# Fitting an antibody to a Weeksellaceae DUF3575 protein

A tyrosine touched by four antibody loops marks this site on a DUF3575 domain-containing protein from Weeksellaceae. The binder is an antibody Fv, numbered sequentially along each chain. All structures and binding changes here are computed, not measured.

Target: MKKPTLMICLLLYCTAFSQQNNQLEKSIFNIQAGFVGAWINNELRLANKLALRTEVGIEPAWSVGNGSIWHPNIRIEPRFYYNLNKRAEKGLKTSNNSGNFFGIAFNYRPETVLFSNNENLKGIESFSIVPKWAIRRSFSKNFNYEAGAGLGFRHETDYGNYAESDLHLRIGYTF

Starting binder: VH: QVQLVQSGAEVKKPGASVKVSCETSGYTFTPLQSSWVRQAPGHGLEWMGWINYEFGETNYAQKLQGRVTMTTDTSTSTAYMELRSLRSDDTAVYYCARSVDHLQGLEYWGQGTLVTVSS VL: DIQMTQSPSSVSASVGDRVTITCRASQGISSYLAWFQHKPGKAPKLLIYAADTLQSGVPSRFSGSGSGTDFTLTISSLQPEDFATYYCQQQRSSPRTFGQGTRLEIK

The predicted pose of the binder on its target:
Amino acid sequence: MKKPTLMICLLLYCTAFSQQNNQLEKSIFNIQAGFVGAWINNELRLANKLALRTEVGIEPAWSVGNGSIWHPNIRIEPRFYYNLNKRAEKGLKTSNNSGNFFGIAFNYRPETVLFSNNENLKGIESFSIVPKWAIRRSFSKNFNYEAGAGLGFRHETDYGNYAESDLHLRIGYTF
Amino acid sequence: QVQLVQSGAEVKKPGASVKVSCETSGYTFTPLQSSWVRQAPGHGLEWMGWINYEFGETNYAQKLQGRVTMTTDTSTSTAYMELRSLRSDDTAVYYCARSVDHLQGLEYWGQGTLVTVSS
Amino acid sequence: DIQMTQSPSSVSASVGDRVTITCRASQGISSYLAWFQHKPGKAPKLLIYAADTLQSGVPSRFSGSGSGTDFTLTISSLQPEDFATYYCQQQRSSPRTFGQGTRLEIK
């Protein structure tokens, strides 16, 4: 076996192994605070570019002239990270799922009220499906931010269907 | 200040239809519901149904299903209620009512529209 | 459907009296109950929502209480303008049914 052939094979193996570094993390846990709400979540790799985000959090809702409430939200969101290879080619970070993604958020909000400045305000049980586009970036060893927007549909039990917008702005800590 | 103004009283024959309008003024539109309530002479308040402005979804009282249609015109902030195949027991004052959110009851009411069904 | 039963059907009372009207739901509605006052020739008026919360502009002599299935409207000292018919309405689910009404009359 010629020495140049072995060196070429080792170099090809090393470059192939370097391409594996742009894969989604197998599992990551975050605590995130957003412009609206706070969340505890896990993001599990399902495929090379597909992750499943599961979250439990709290969100505010306002009633003009009546006050505000904070209520729980349970979210399941498949995320398709489409630019990991391109980011790796540019020498940009891809670890901690640092990339751009399309997602579909499935939200469940029970009628439970956690906090209120008017104790007679009630929560409304709802389900929503919200397609979104967002970015996720890391800016230190354990810190991340996410920014994006979505538009979808919300079904409120006994109140009907509504549009739902999502302004996704979060800063978080990854464990 | 929110005000609900309904169309005027109507006299109809059995078998006809009636369409009552309810125009909202002094209100920045929010995707909420309009509800319709009626009161026959000598009877209590009866919930008829609601319509959601955002997608035009409706929910009707079972006894009125098939005879009632609720619609909206968002360009004029007006809700409509049409009751078909009128009977004498449909004689009532018809009210539109609005909730600005789901956290309060029906806090805004129209003045009422008397519909009389007589041969 | 959730049925709402009011009691009594009518009450005769004098100015200054304390009046209590009850409303019972056929199944639990938590605190999702409103009380309305209705006078002939006028639109119904919201008095109380969320079982016990007084609507803005409603006199403090009106109060509500209850949770689950049993609810109470109380007028602590009747005034001449309080003679009317009173309705409860459940707001838990559609159809948002009314009670049959309680007529409050001057003795």

That tyrosine is the target's Y159. Each variant is built on the running best, initially the starting binder, and compared with it.

## CDR-H3 and the surrounding loops

Problem: What would you expect from heavy-chain Q104Y + light-chain Y49M + light-chain T53N?

Solution: Expect stronger binding; this becomes the running best. Heavy-chain Q104 hydrogen-bonds to target N66, whereas the tyrosine nestles among target I124, E156, Y159 and Y162, hydrogen-bonding to E156 and Y162. Light-chain M49 makes no lasting contact, and N53 keeps the threonine's hold on target N120. The added aromatic packing plausibly helps, though no swap is isolated.

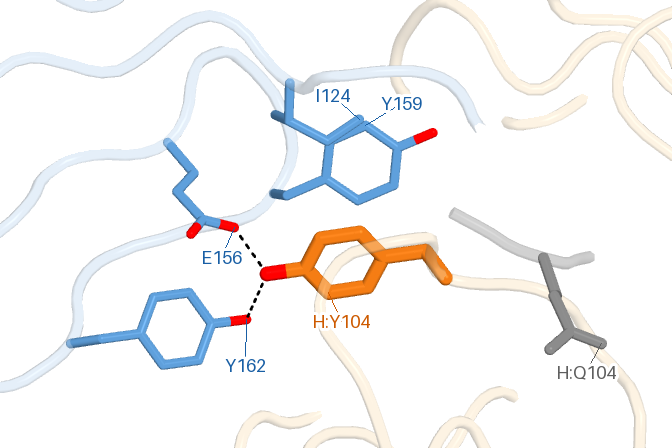
Heavy-chain Q104Y, with the old side chain (gray) overlaid on the new pose (orange), beside target I124, E156, Y159 and Y162 (blue). Here and below, any dashes link polar atoms that lie close in one sampled model; only those that persist from model to model count as bonds in the text.

Problem: Does heavy-chain L103I + heavy-chain Y104G + light-chain N53F outperform the running best?

Solution: No, it is predicted to do far worse, with no reliable placement on the target. Glycine removes the ring lying against target Y159 and Y162, phenylalanine cannot hydrogen-bond to target N120, and isoleucine reshapes the side chain beside target S63 and L121. Any of these could contribute.

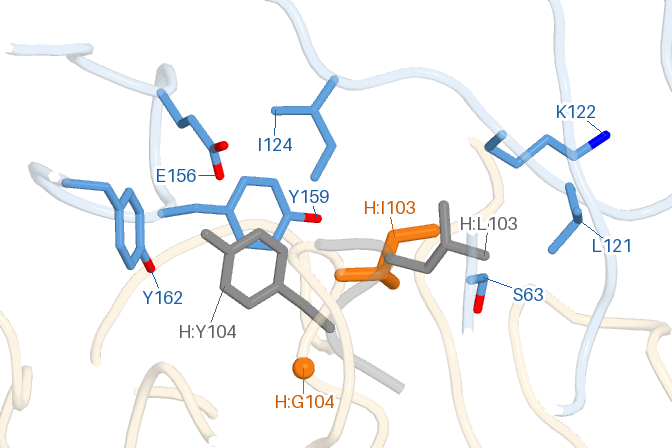
Heavy-chain L103I + Y104G near target S63, L121, Y159 and Y162.

Problem: Is light-chain Y32L likely to make the binder stickier?

Solution: No, predicted binding is about unchanged, and the swap is not kept. Leucine still rests on target K122 but loses the hydrogen bonds to target E111 and the G123 backbone, which suggests they add little here.

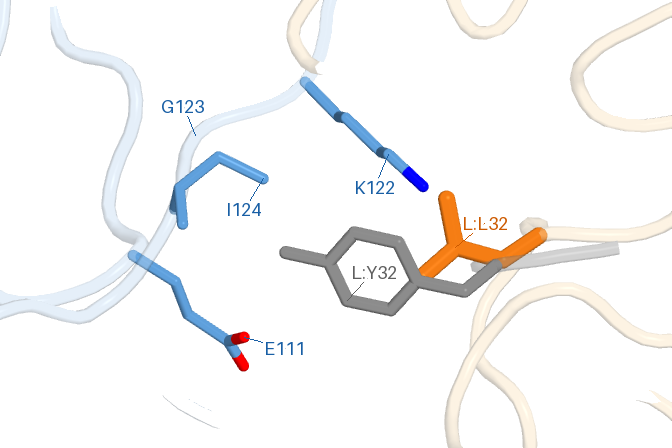
Light-chain Y32L near target E111, K122 and G123.

Problem: What would you expect from heavy-chain W50R + heavy-chain L103I + light-chain Y32D?

Solution: Expect much weaker binding, with no convincing complex. Charged side chains replace the rings lying on target Y159 and K122, probably sacrificing packing. Heavy-chain L103I is also present again and cannot be cleared of blame.

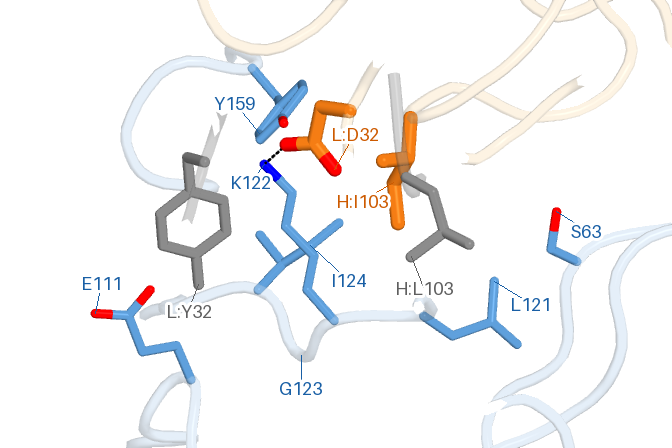
Heavy-chain L103I + light-chain Y32D near target S63, E111, L121 and K122.

Problem: Does heavy-chain D101H outperform the running best?

Solution: No, it is predicted to underperform. Aspartate sits against target S63 and hydrogen-bonds to it, while histidine bonds only through its backbone. Heavy-chain H102 also loses its packing on target Y162. New light-chain hydrogen bonds to target E119 and D158 apparently fail to compensate.

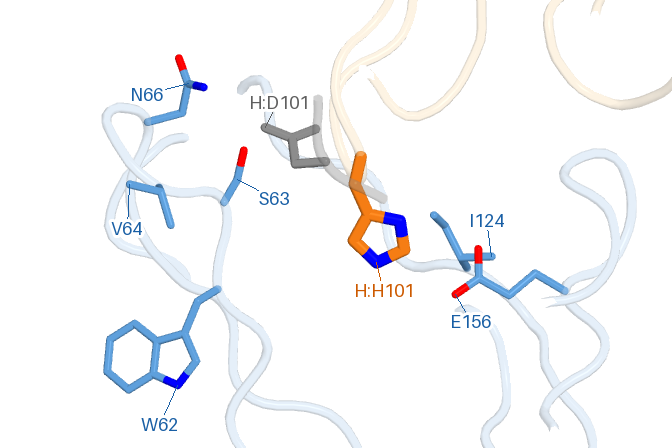
Heavy-chain D101H near target W62, S63 and V64.

Problem: Is heavy-chain E57K + heavy-chain D101E + light-chain A50N likely to make the binder stickier?

Solution: No, it is predicted to be far less sticky, and its position is uncertain. Lysine reverses the charge of a glutamate that hydrogen-bonds to target N161. The other swaps lengthen the acid at target S63 and add bulk near target N120 and K122. Their effects cannot be separated.

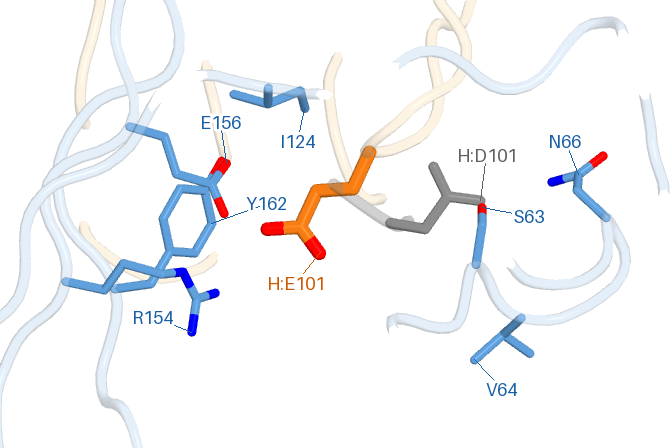
Heavy-chain D101E near target S63, V64 and N66.

## Around CDR-L3 and CDR-L2

Problem: What would you expect from light-chain Q91R?

Solution: Expect much stronger binding; this becomes the running best. Glutamine offers only a backbone hydrogen bond to target Y159, while arginine lies against target D158 and forms a salt bridge with it. A long, positive side chain reaching that acid probably explains the gain. Meanwhile, light-chain R92 moves its salt bridge from target E111 to E125.

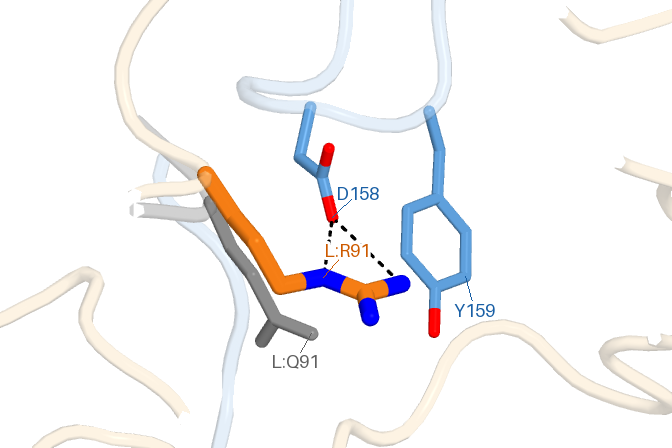
Light-chain Q91R near target D158 and Y159, with the old binder overlaid on the new pose.

Problem: Does heavy-chain L103F + light-chain D52G + light-chain N53R outperform the running best?

Solution: No, predicted performance is on par, so none is kept. Phenylalanine retains leucine's contacts with target A61, W62, S63 and I69, adding L121 and K122, and arginine reaches target N66. However, light-chain D52's salt bridge to target K122 disappears, as does light-chain R92's to target E125. Gains and losses may cancel.

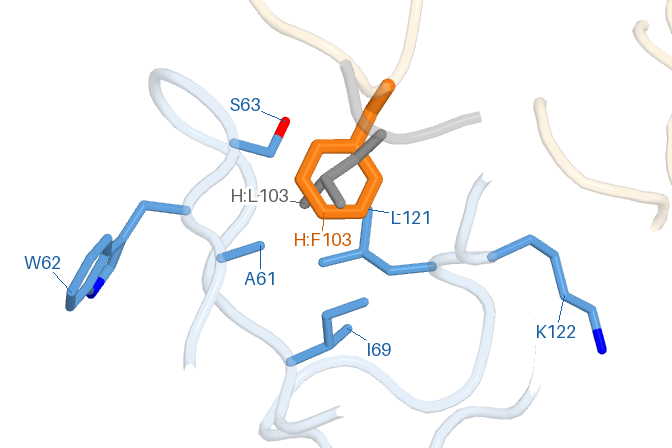
Heavy-chain L103F near target A61, W62, I69 and L121.

Problem: Is light-chain S93R likely to make the binder stickier?

Solution: No, it is predicted to be far less sticky. Serine has no lasting target contact. The arginine presses against target D158 and bonds to it through its backbone, but light-chain R96 loses its salt bridge to that acid. Another arginine seems to disrupt the existing charge pairing.

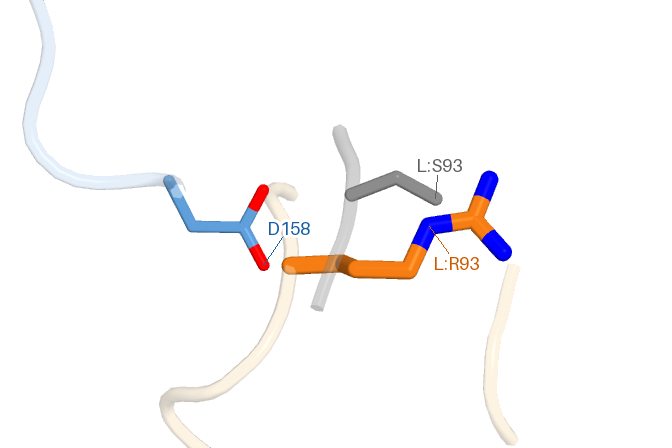
Light-chain S93R near target D158.

Problem: What would you expect from light-chain R91F?

Solution: Expect weaker binding. Phenylalanine settles on target K122 and cannot replace the salt bridge to target D158, while heavy-chain H102 loses its hydrogen bond to target E156. Light-chain position 91 therefore appears to need charge more than bulk.

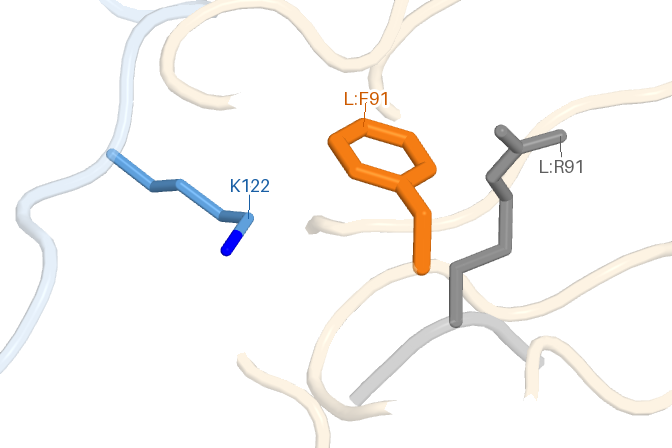
Light-chain R91F near target K122, with the old binder overlaid on the new pose.

## The heavy-chain loops and their light-chain partners

Problem: Does heavy-chain L32F outperform the running best?

Solution: No, it is predicted to underperform. Leucine only grazes target Y162, and phenylalanine finds no stable partner. The contacts do not explain the decline.

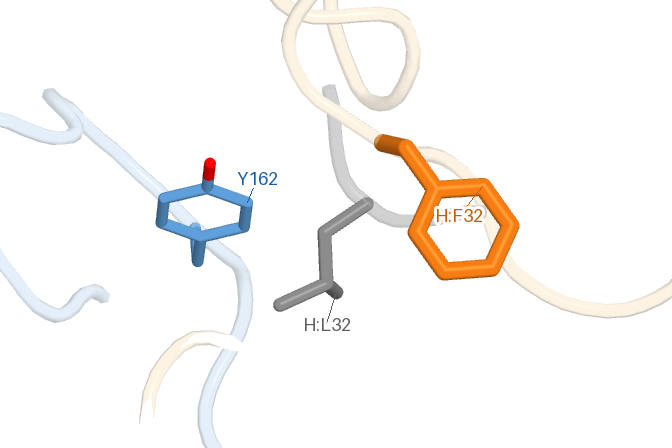
Heavy-chain L32F near target Y162.

Problem: Is heavy-chain N52M + heavy-chain F55W + light-chain A50E likely to make the binder stickier?

Solution: No, it is predicted to be far less sticky. Methionine touches target Y159 and Y162 but lacks asparagine's hydrogen bonds to them. Tryptophan loses contact with target F153, and glutamate, like alanine, merely rests on target K122. The missing bonds and altered packing are both plausible causes.

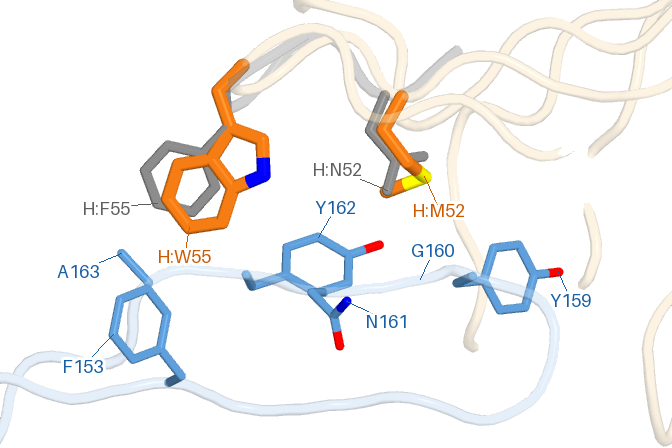
Heavy-chain N52M + F55W near target F153, Y159 and Y162.

Problem: What would you expect from heavy-chain F29L + heavy-chain L103P + light-chain R96L?

Solution: Expect much weaker binding. Proline gives up leucine's fit against target A61, W62, S63 and I69, and light-chain L96 cannot form the salt bridge to target D158. Both losses probably matter. Heavy-chain position 29 hardly meets the target, though it could affect loop shape.

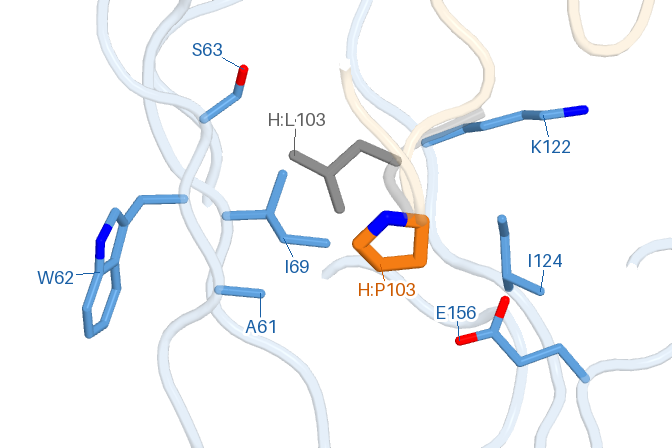
Heavy-chain L103P near target A61, W62, I69 and K122.

Problem: Does heavy-chain F55L + heavy-chain S99A + light-chain N53T outperform the running best?

Solution: Yes, it is predicted to bind better and becomes the running best. Leucine keeps contact with target F153 and Y162, trading A163 for N161. Alanine drops a faint contact with target Y159, and the restored threonine touches target N120 without asparagine's hydrogen bond. New backbone hydrogen bonds link heavy-chain H102 to target K122 and light-chain L54 to target N120. A closer fit along that target loop may be responsible, but no single swap earns the credit.

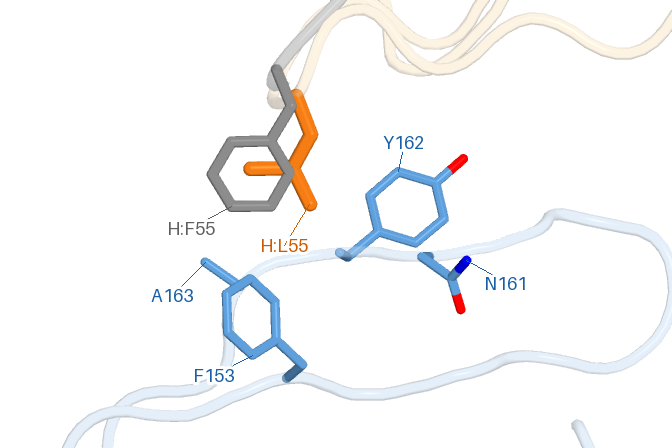
Heavy-chain F55L near target F153, N161, Y162 and A163.

Problem: Is heavy-chain D101K + heavy-chain Y104V + light-chain R96V likely to make the binder stickier?

Solution: No, it is predicted to be far less sticky. Lysine loses the hydrogen bond to target S63 and approaches target R154, inviting repulsion. Heavy-chain Y104, by now against target N66, N120 and L121, gives way to a valine on target A61, I69 and L121. Light-chain R96's salt bridge to target D158 also vanishes, so several causes are possible.

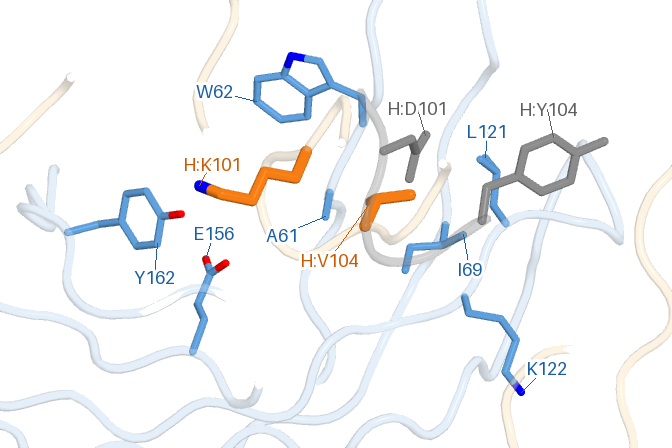
Heavy-chain D101K + Y104V near target A61, I69, L121 and Y162, with the old binder overlaid on the new pose.

## The whole interface

The overall best carries heavy-chain F55L + S99A + Q104Y and light-chain Y49M + Q91R. Its interface is modelled with confidence, and it is predicted to bind far better than the start.

Final binder: VH: QVQLVQSGAEVKKPGASVKVSCETSGYTFTPLQSSWVRQAPGHGLEWMGWINYELGETNYAQKLQGRVTMTTDTSTSTAYMELRSLRSDDTAVYYCARAVDHLYGLEYWGQGTLVTVSS VL: DIQMTQSPSSVSASVGDRVTITCRASQGISSYLAWFQHKPGKAPKLLIMAADTLQSGVPSRFSGSGSGTDFTLTISSLQPEDFATYYCQQRRSSPRTFGQGTRLEIK

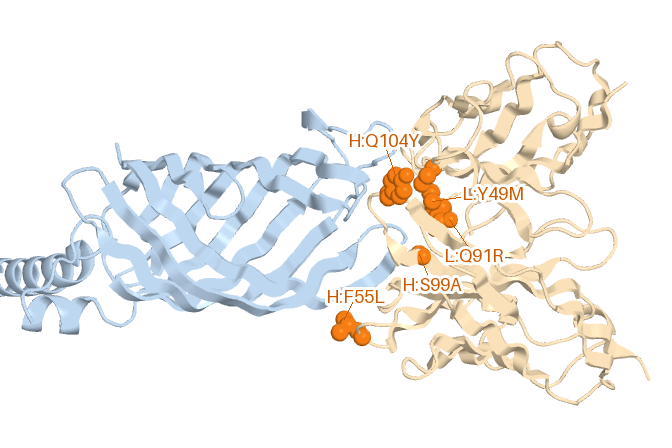
The final complex, with the target pale blue, the binder pale orange and the side chains that differ from the start as orange spheres.

The predictions most clearly favor arginine at light-chain 91, sharing target D158 with light-chain R96. Around target Y159, N161 and Y162, they favor keeping heavy-chain W50 and H102 for packing and N52 and E57 for hydrogen bonds, though none is tested alone.

Elsewhere on the heavy chain, they favor aspartate at 101 facing target S63. Combined swaps also point to leucine or phenylalanine at 55 against target F153 and at 103 against target W62 and I69, and to tyrosine at 104.

They disfavor another arginine at light-chain 93, phenylalanine at heavy-chain 32, and combinations that shrink the CDR-H3 side chains or turn heavy-chain E57 or D101 into lysine.